Engineer: How can a small helical binder grip a surface where greasy side chains lie among charged ones, and cover the first without stranding the second away from water? The target is a DUF4136 domain-containing protein from Opitutaceae.

Target: MRLLLLIVSLASLTACSSTDIRRDPATDLNQFKRFYVETRINDNHATDAVIAAELRSLGFEATHGHLTMIPDDIDVLITYDARWTWDFRSYLINLEITAQHPRTLKLIATGNAHHPGITKKEPAKMVRAIFKKFFKQT

Starting binder: MTVMEILEEMWKNAKTPREQKVQYMVARLFRLARLRYGRDKVITDDDLKEIMVEMAKNGHDPRDEGITPEELLEVFERARRAAQ

In silico complex, binder last:
Amino acid sequence: MRLLLLIVSLASLTACSSTDIRRDPATDLNQFKRFYVETRINDNHATDAVIAAELRSLGFEATHGHLTMIPDDIDVLITYDARWTWDFRSYLINLEITAQHPRTLKLIATGNAHHPGITKKEPAKMVRAIFKKFFKQT
Amino acid sequence: MTVMEILEEMWKNAKTPREQKVQYMVARLFRLARLRYGRDKVITDDDLKEIMVEMAKNGHDPRDEGITPEELLEVFERARRAAQ
């Protein structure tokens, strides 16, 4: 009984963090060059800038800004949904990133990283977890 | 002022969170229509409806949030009138 409870408790800690992805198997995101990260309407944590910086670190051309600043010549439109909570400072507990063709709006990929407030993870690490799966060669 | 500029001012100056969401959605639909159809096309209600259909196929149906296409198109019409 005690060993089983200990094993379940340890599994619960590891099961609290997850990264899930769905992507169009016909589309390889690595073929694209120019990305735009659209700022969410009420984002006061610069989450778009973090996402754009991670795309640039992977070798892509990435800019970010409001819907009015979306360039006409982008290859991929990135949107996101970020959920923050408070414990002495703001923490990102859930991040969804969506990649779409900008002209057709066809979904290329969506990913979700969930990290509940037990431990505090840097937002960039959550973005990297999603992008590791987005850009994984198959 | 252009239609896009008016739509941007509308959502930035919205008085309630719901009003802001509706107005932002219209501004976004319009910008996406401009990307799809080009800078030279006069964007119509039917153009926005086509964008709405594509978004719904991807699981982003405004009716799931209690927002009707008619409500969105009324905001667009107000912006067009203000741009004249």

Analyst: The binder's second helix lies across the site, flanked by the first and third. All structures and binding changes here come from computation, not measurement. Mutations are always in the binder, and the partners they touch belong to the target.

Engineer: Take arginine 31 to isoleucine, leucine 35 to alanine and glutamate 54 to lysine. Arg31 and Leu35 both touch target Ile70 and Asp72; Glu54 rests on Leu105.

Analyst: This mutant is predicted to bind far more weakly, and no reliable pose emerges. Shrinking Leu35 may remove useful packing.

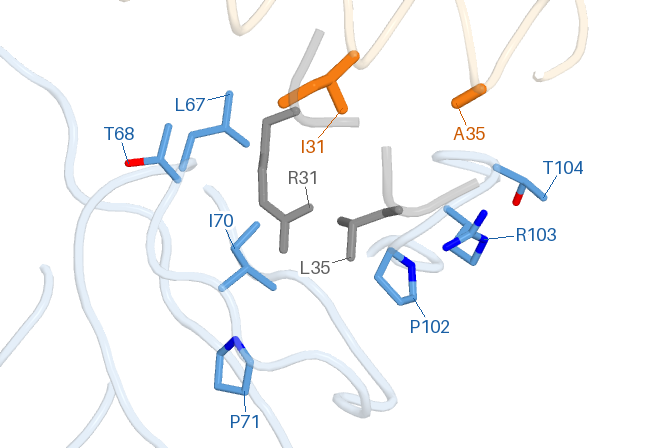
Arginine 31 to isoleucine and leucine 35 to alanine near target Ile70 and Arg103, with old side chains gray, new ones orange and target residues blue. Each close-up shows one of several predicted models, with close polar atoms joined by dashes; the discussion ignores those that don't recur across predictions.

Engineer: What about glutamine 23 to tyrosine, arginine 31 to alanine and histidine 60 to alanine? Only Arg31 has steady contacts, including its salt bridge to Asp72.

Analyst: Far superior by the score, this becomes the working design. Ala31 just grazes target Leu67 and Thr68, while the other two stay clear. Less bulk may let the helix settle, though no mutation is isolated.

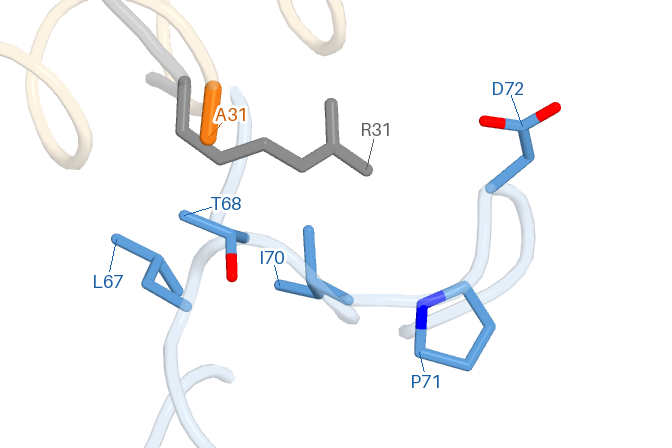
Arginine 31 to alanine beside target Leu67, Thr68, Ile70 and Asp72.

Engineer: Now tyrosine 24 to serine, arginine 28 to lysine and leucine 35 to isoleucine. Tyr24 hydrogen-bonds to target Glu38 and the Leu67 backbone, and lies against Ile41 and His66. Arg28 pairs with Glu38; Leu35 meets Asp72, Pro102 and Arg103.

Analyst: Predicted binding is much weaker, with placement uncertain. Serine keeps a hydroxyl but probably lacks tyrosine's reach.

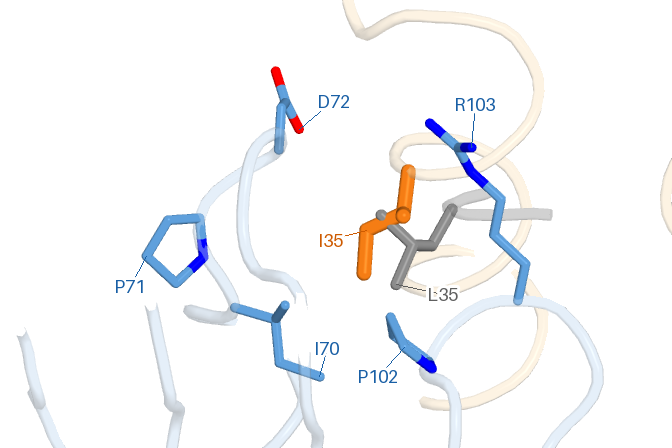
Leucine 35 to isoleucine near target Asp72, Pro102 and Arg103.

Engineer: And glutamine 20 to alanine, leucine 32 to methionine and arginine 36 to proline? Gln20 touches target Ile41 and Asn42, Leu32 spans Leu67 and Leu105, and Arg36 leans on Arg103.

Analyst: By the score it is far inferior, lacking a dependable pose. Proline has no backbone hydrogen to donate and may disrupt the helix.

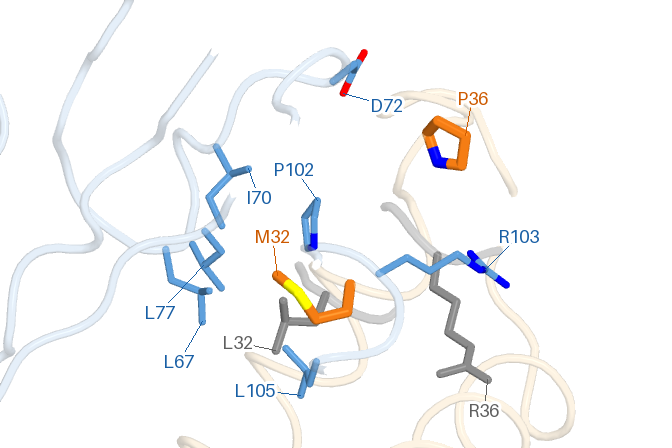
Leucine 32 to methionine and arginine 36 to proline near target Leu67, Arg103 and Leu105.

Engineer: Consider leucine 32 to glutamate, leucine 35 to isoleucine and arginine 36 to histidine, which together cover target Leu67 and the Pro102 to Leu105 loop.

Analyst: The mutant is predicted to bind much more weakly and finds no convincing position. A charge between two target leucines is plausibly costly.

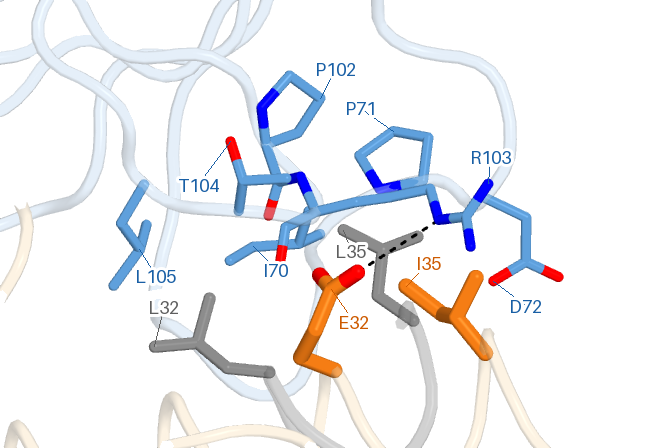
Leucine 32 to glutamate and leucine 35 to isoleucine near target Ile70, Pro102 and Leu105.

Engineer: How about tyrosine 24 to aspartate, arginine 28 to lysine and isoleucine 51 to phenylalanine? The first two share target Glu38; Ile51 brushes Leu105.

Analyst: That is far inferior by the score. Lys28 keeps the salt bridge and Phe51 skims Arg103, but Asp24 holds nothing steadily. Losing the ring and bringing an acid toward Glu38 probably both hurt.

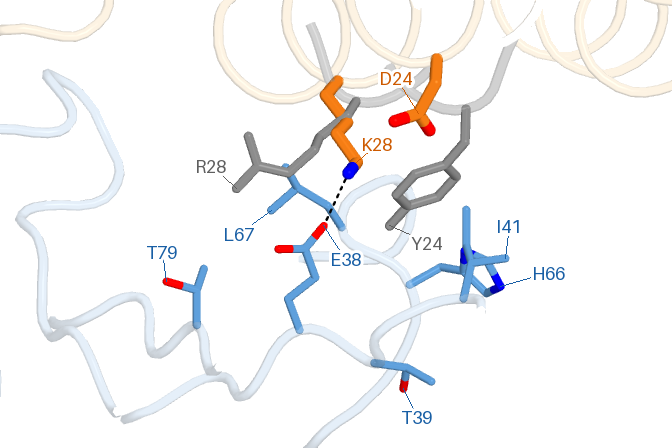
Arginine 28 to lysine and tyrosine 24 to aspartate near target Glu38, Ile41 and Leu67.

Engineer: Next come tyrosine 24 to glutamine, arginine 28 to tyrosine and leucine 32 to tyrosine. All the original residues touch target Leu67.

Analyst: Binding is predicted to be far weaker, with no trustworthy arrangement. Rings further along the helix may crowd Leu67 without replacing Tyr24.

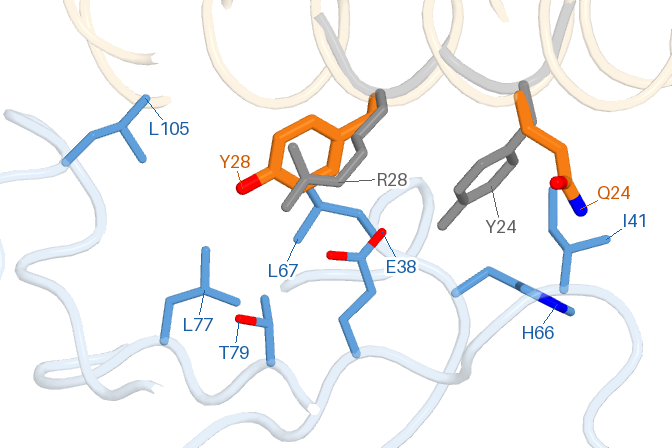
Arginine 28 to tyrosine and tyrosine 24 to glutamine, overlaid on the earlier pose near target Glu38 and Leu67.

Engineer: Take glutamate 8 to aspartate, tyrosine 24 to threonine and leucine 35 to phenylalanine. Glu8 hydrogen-bonds to target Thr68, Tyr24 to Glu38, and Leu35 sits against Pro102.

Analyst: The score rates it far inferior, and its docking is unresolved. The shortened residues may fall short of their partners, while phenylalanine may be too bulky.

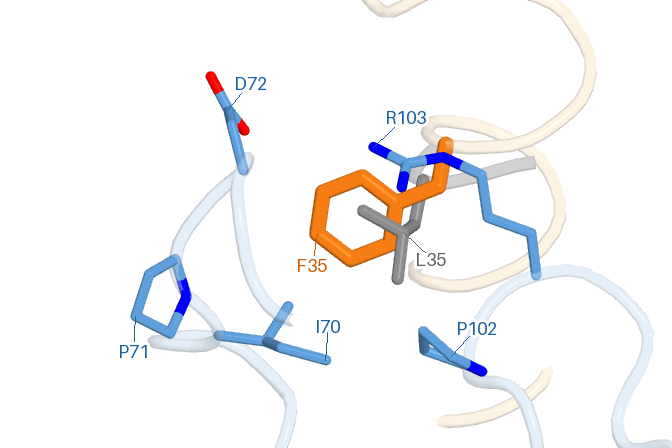
Leucine 35 to phenylalanine near target Ile70, Asp72 and Pro102.

Engineer: What of glutamate 8 to tyrosine, arginine 36 to tyrosine and asparagine 58 to glutamate? They currently meet target Thr68, Arg103 and the Leu105 backbone, respectively.

Analyst: Much weaker binding is predicted. Without a credible pose, contacts cannot explain why.

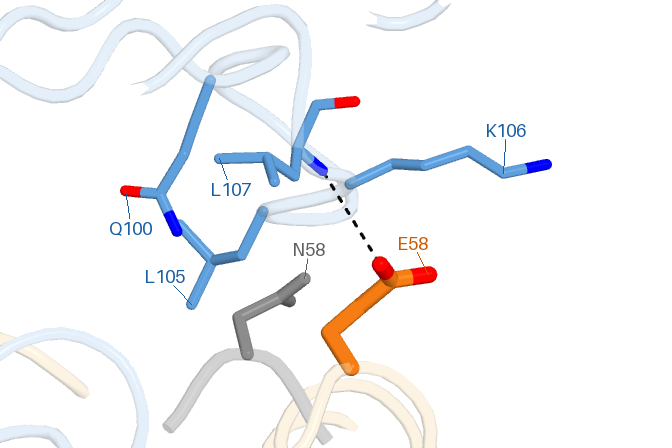
Asparagine 58 to glutamate near target Gln100, Leu105 and Leu107.

Engineer: Then tyrosine 24 to leucine, leucine 32 to aspartate and arginine 39 to histidine. Tyr24 and Leu32 flank target Leu67, and Arg39 pairs with Asp72.

Analyst: It comes out far inferior by the score, with no settled placement. Leucine cannot make tyrosine's side-chain hydrogen bonds, and aspartate likely suits the greasy patch poorly.

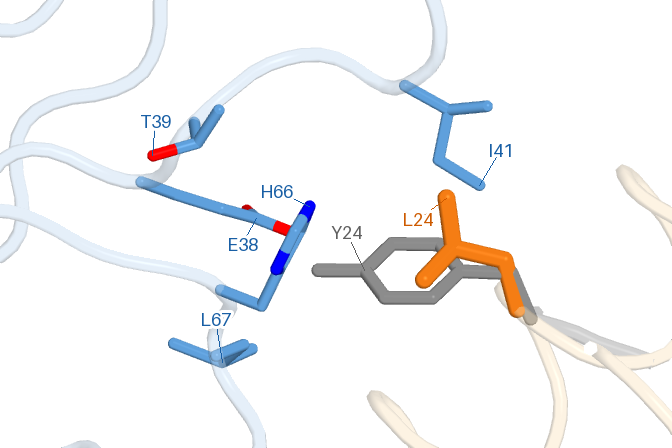
Tyrosine 24 to leucine, overlaid on the earlier pose near target Glu38, Ile41 and His66.

Engineer: Suppose arginine 28 to serine, alanine 31 to proline and arginine 39 to lysine. The arginines form salt bridges with target Glu38 and Asp72; Ala31 grazes Leu67 and Thr68.

Analyst: Predicted binding is about unchanged, so the working design stays. Both bridges disappear, while Ser28 touches Leu67 and Pro31 rests on Thr68. Those charge pairs seem dispensable, unless proline compensates.

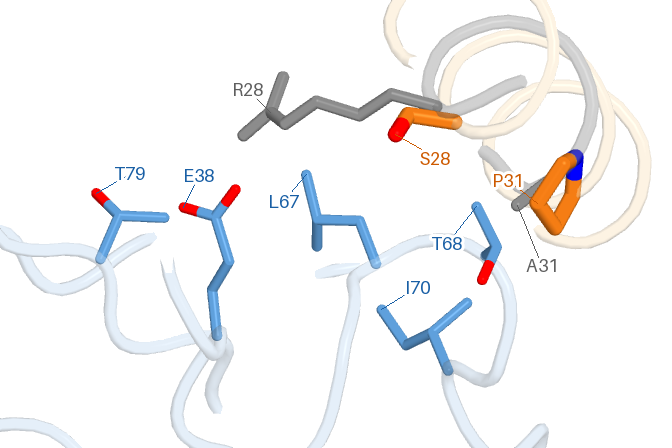
Arginine 28 to serine and alanine 31 to proline near target Glu38, Leu67 and Thr68.

Engineer: And glutamine 20 to valine, valine 26 to alanine and proline 62 to leucine? Only Gln20 engages the target, at Ile41 and Asn42.

Analyst: This mutant is predicted to bind more tightly and takes over as the working design. Val20 only brushes Ile41, but binder Asn58 gains packing on Leu105 and a hydrogen bond to the Leu107 backbone. The benefit may be indirect.

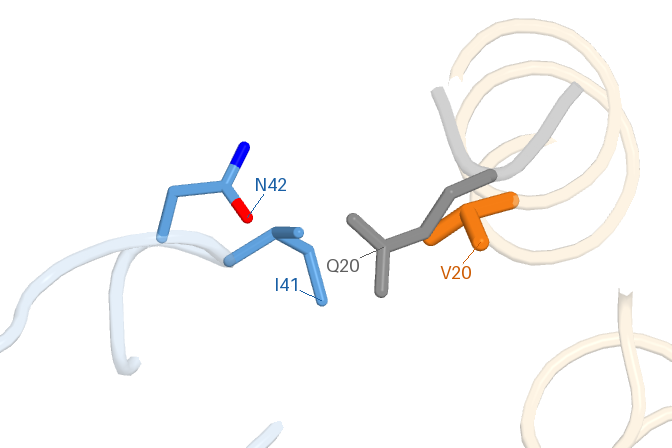
Glutamine 20 to valine beside target Ile41 and Asn42.

Engineer: Now methionine 25 to glutamate, arginine 63 to aspartate and glutamate 65 to aspartate. None steadily touches the target.

Analyst: The result is inferior by the score. The replacements make no steady contact either, yet binder Asn58 loses its bond to Leu107, perhaps through a shift in the following loop.

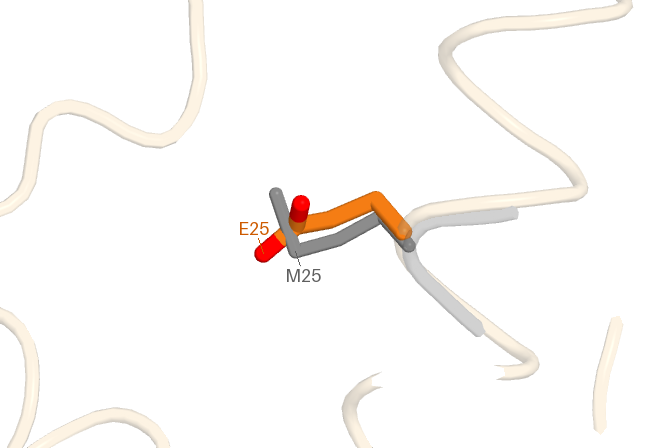
Methionine 25 to glutamate, with no target residue near enough to draw.

Engineer: What about methionine 25 to glutamate with asparagine 58 to alanine and proline 69 to glutamate? Only Asn58 makes contact, hydrogen-bonding to the backbone of target Leu105 and Leu107.

Analyst: Tighter binding is predicted, making this the working design. Ala58 nestles against Gln100 and Leu107, binder Ile51 packs against Leu105, and Arg36 trades its backbone partner Arg103 for Thr104. A small side chain may let the third helix fit closer, though the credit is shared.

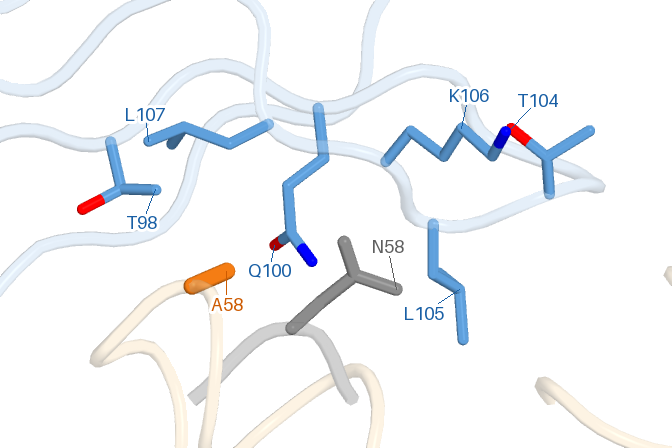
Asparagine 58 to alanine near target Gln100, Leu105 and Leu107.

Engineer: Consider alanine 31 to threonine, glycine 59 to histidine and leucine 62 to tryptophan. Ala31 now sits on target Thr68, Gly59 is free and Leu62 skims Arg40.

Analyst: It is predicted to bind more weakly. Thr31 keeps Thr68 and His59 gains a hydrogen bond to Glu96, but Trp62 has no partner, and binder Leu35 loses Asp72, Pro102 and its bond to Arg103. Branching at 31 may displace that end of the helix.

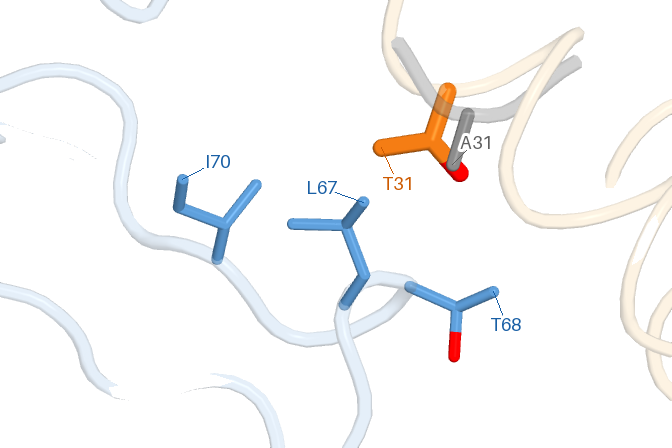
Alanine 31 to threonine beside target Leu67, Thr68 and Ile70.

Engineer: Take tyrosine 24 to leucine, arginine 28 to lysine and methionine 55 to serine. Tyr24 and Arg28 hold target Glu38 and Leu67; Met55 covers Leu105.

Analyst: By the score this is far inferior. Leu24 retains only Ile41, Lys28 keeps its bridge but nears the positive Arg40, and Ser55 scarcely reaches Leu105. Both patches probably suffer.

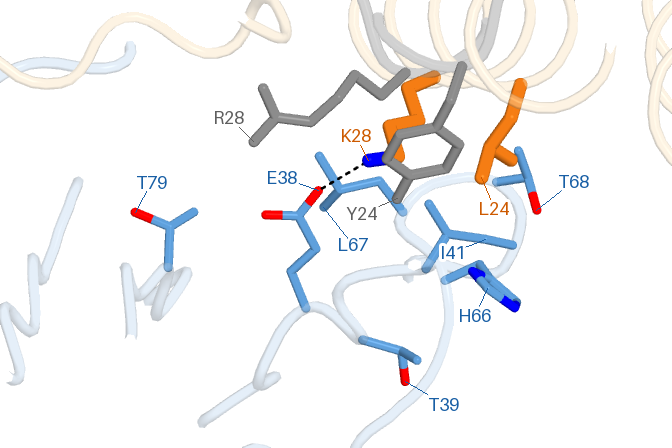
Tyrosine 24 to leucine and arginine 28 to lysine near target Glu38, Ile41 and Leu67.

Engineer: And tyrosine 24 to glutamine, glutamate 54 to glutamine and leucine 62 to tyrosine? Tyr24 spans target Glu38, Ile41, His66 and Leu67, Glu54 touches Leu105, and Leu62 grazes Arg40.

Analyst: The prediction is much weaker binding. Gln54 keeps Leu105 and Tyr62 touches nothing steadily, while Gln24 holds only Ile41. Polarity alone apparently cannot replace a rigid ring carrying a hydroxyl.

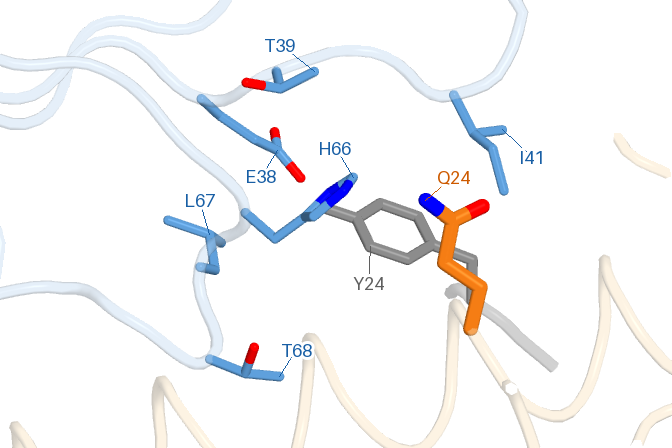
Tyrosine 24 to glutamine near target Glu38, Ile41 and His66.

Engineer: Which design comes out best overall?

Analyst: The working design that gains Glu25, Ala58 and Glu69, while carrying Val20, Tyr23, Ala26, Ala31, Ala60 and Leu62. It is predicted to bind far more tightly than the start, with a confidently modelled interface.

Final binder: MTVMEILEEMWKNAKTPREVKVYYEAARLFALARLRYGRDKVITDDDLKEIMVEMAKAGADLRDEGITEEELLEVFERARRAAQ

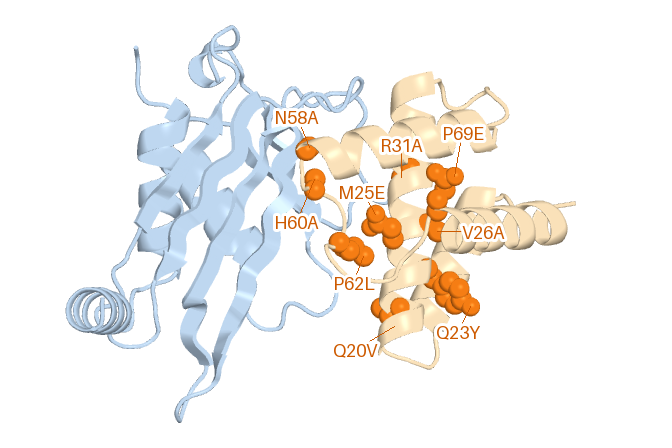
The final complex, with the target pale blue, the binder pale orange and side chains that differ from the start as orange spheres.

Engineer: So what does this target want?

Analyst: The predictions favor tyrosine at binder position 24, its ring against target Ile41 and His66 and its hydroxyl within reach of Glu38 and the Leu67 backbone. They favor Leu32 between target Leu67 and Leu105, Leu35 against the Pro102 loop, and binder Ile51 and Met55 covering Leu105. Compact side chains suit positions 31 and 58, while binder Glu8 and Trp11 add contacts with Thr68 and His66. The salt bridges from binder Arg28 and Arg39 look more negotiable.

They disfavor replacing Tyr24, putting acids at 32, reshaping Leu35 or placing proline at 36. Since mutations always come in groups, these preferences are inferences, best supported for Tyr24.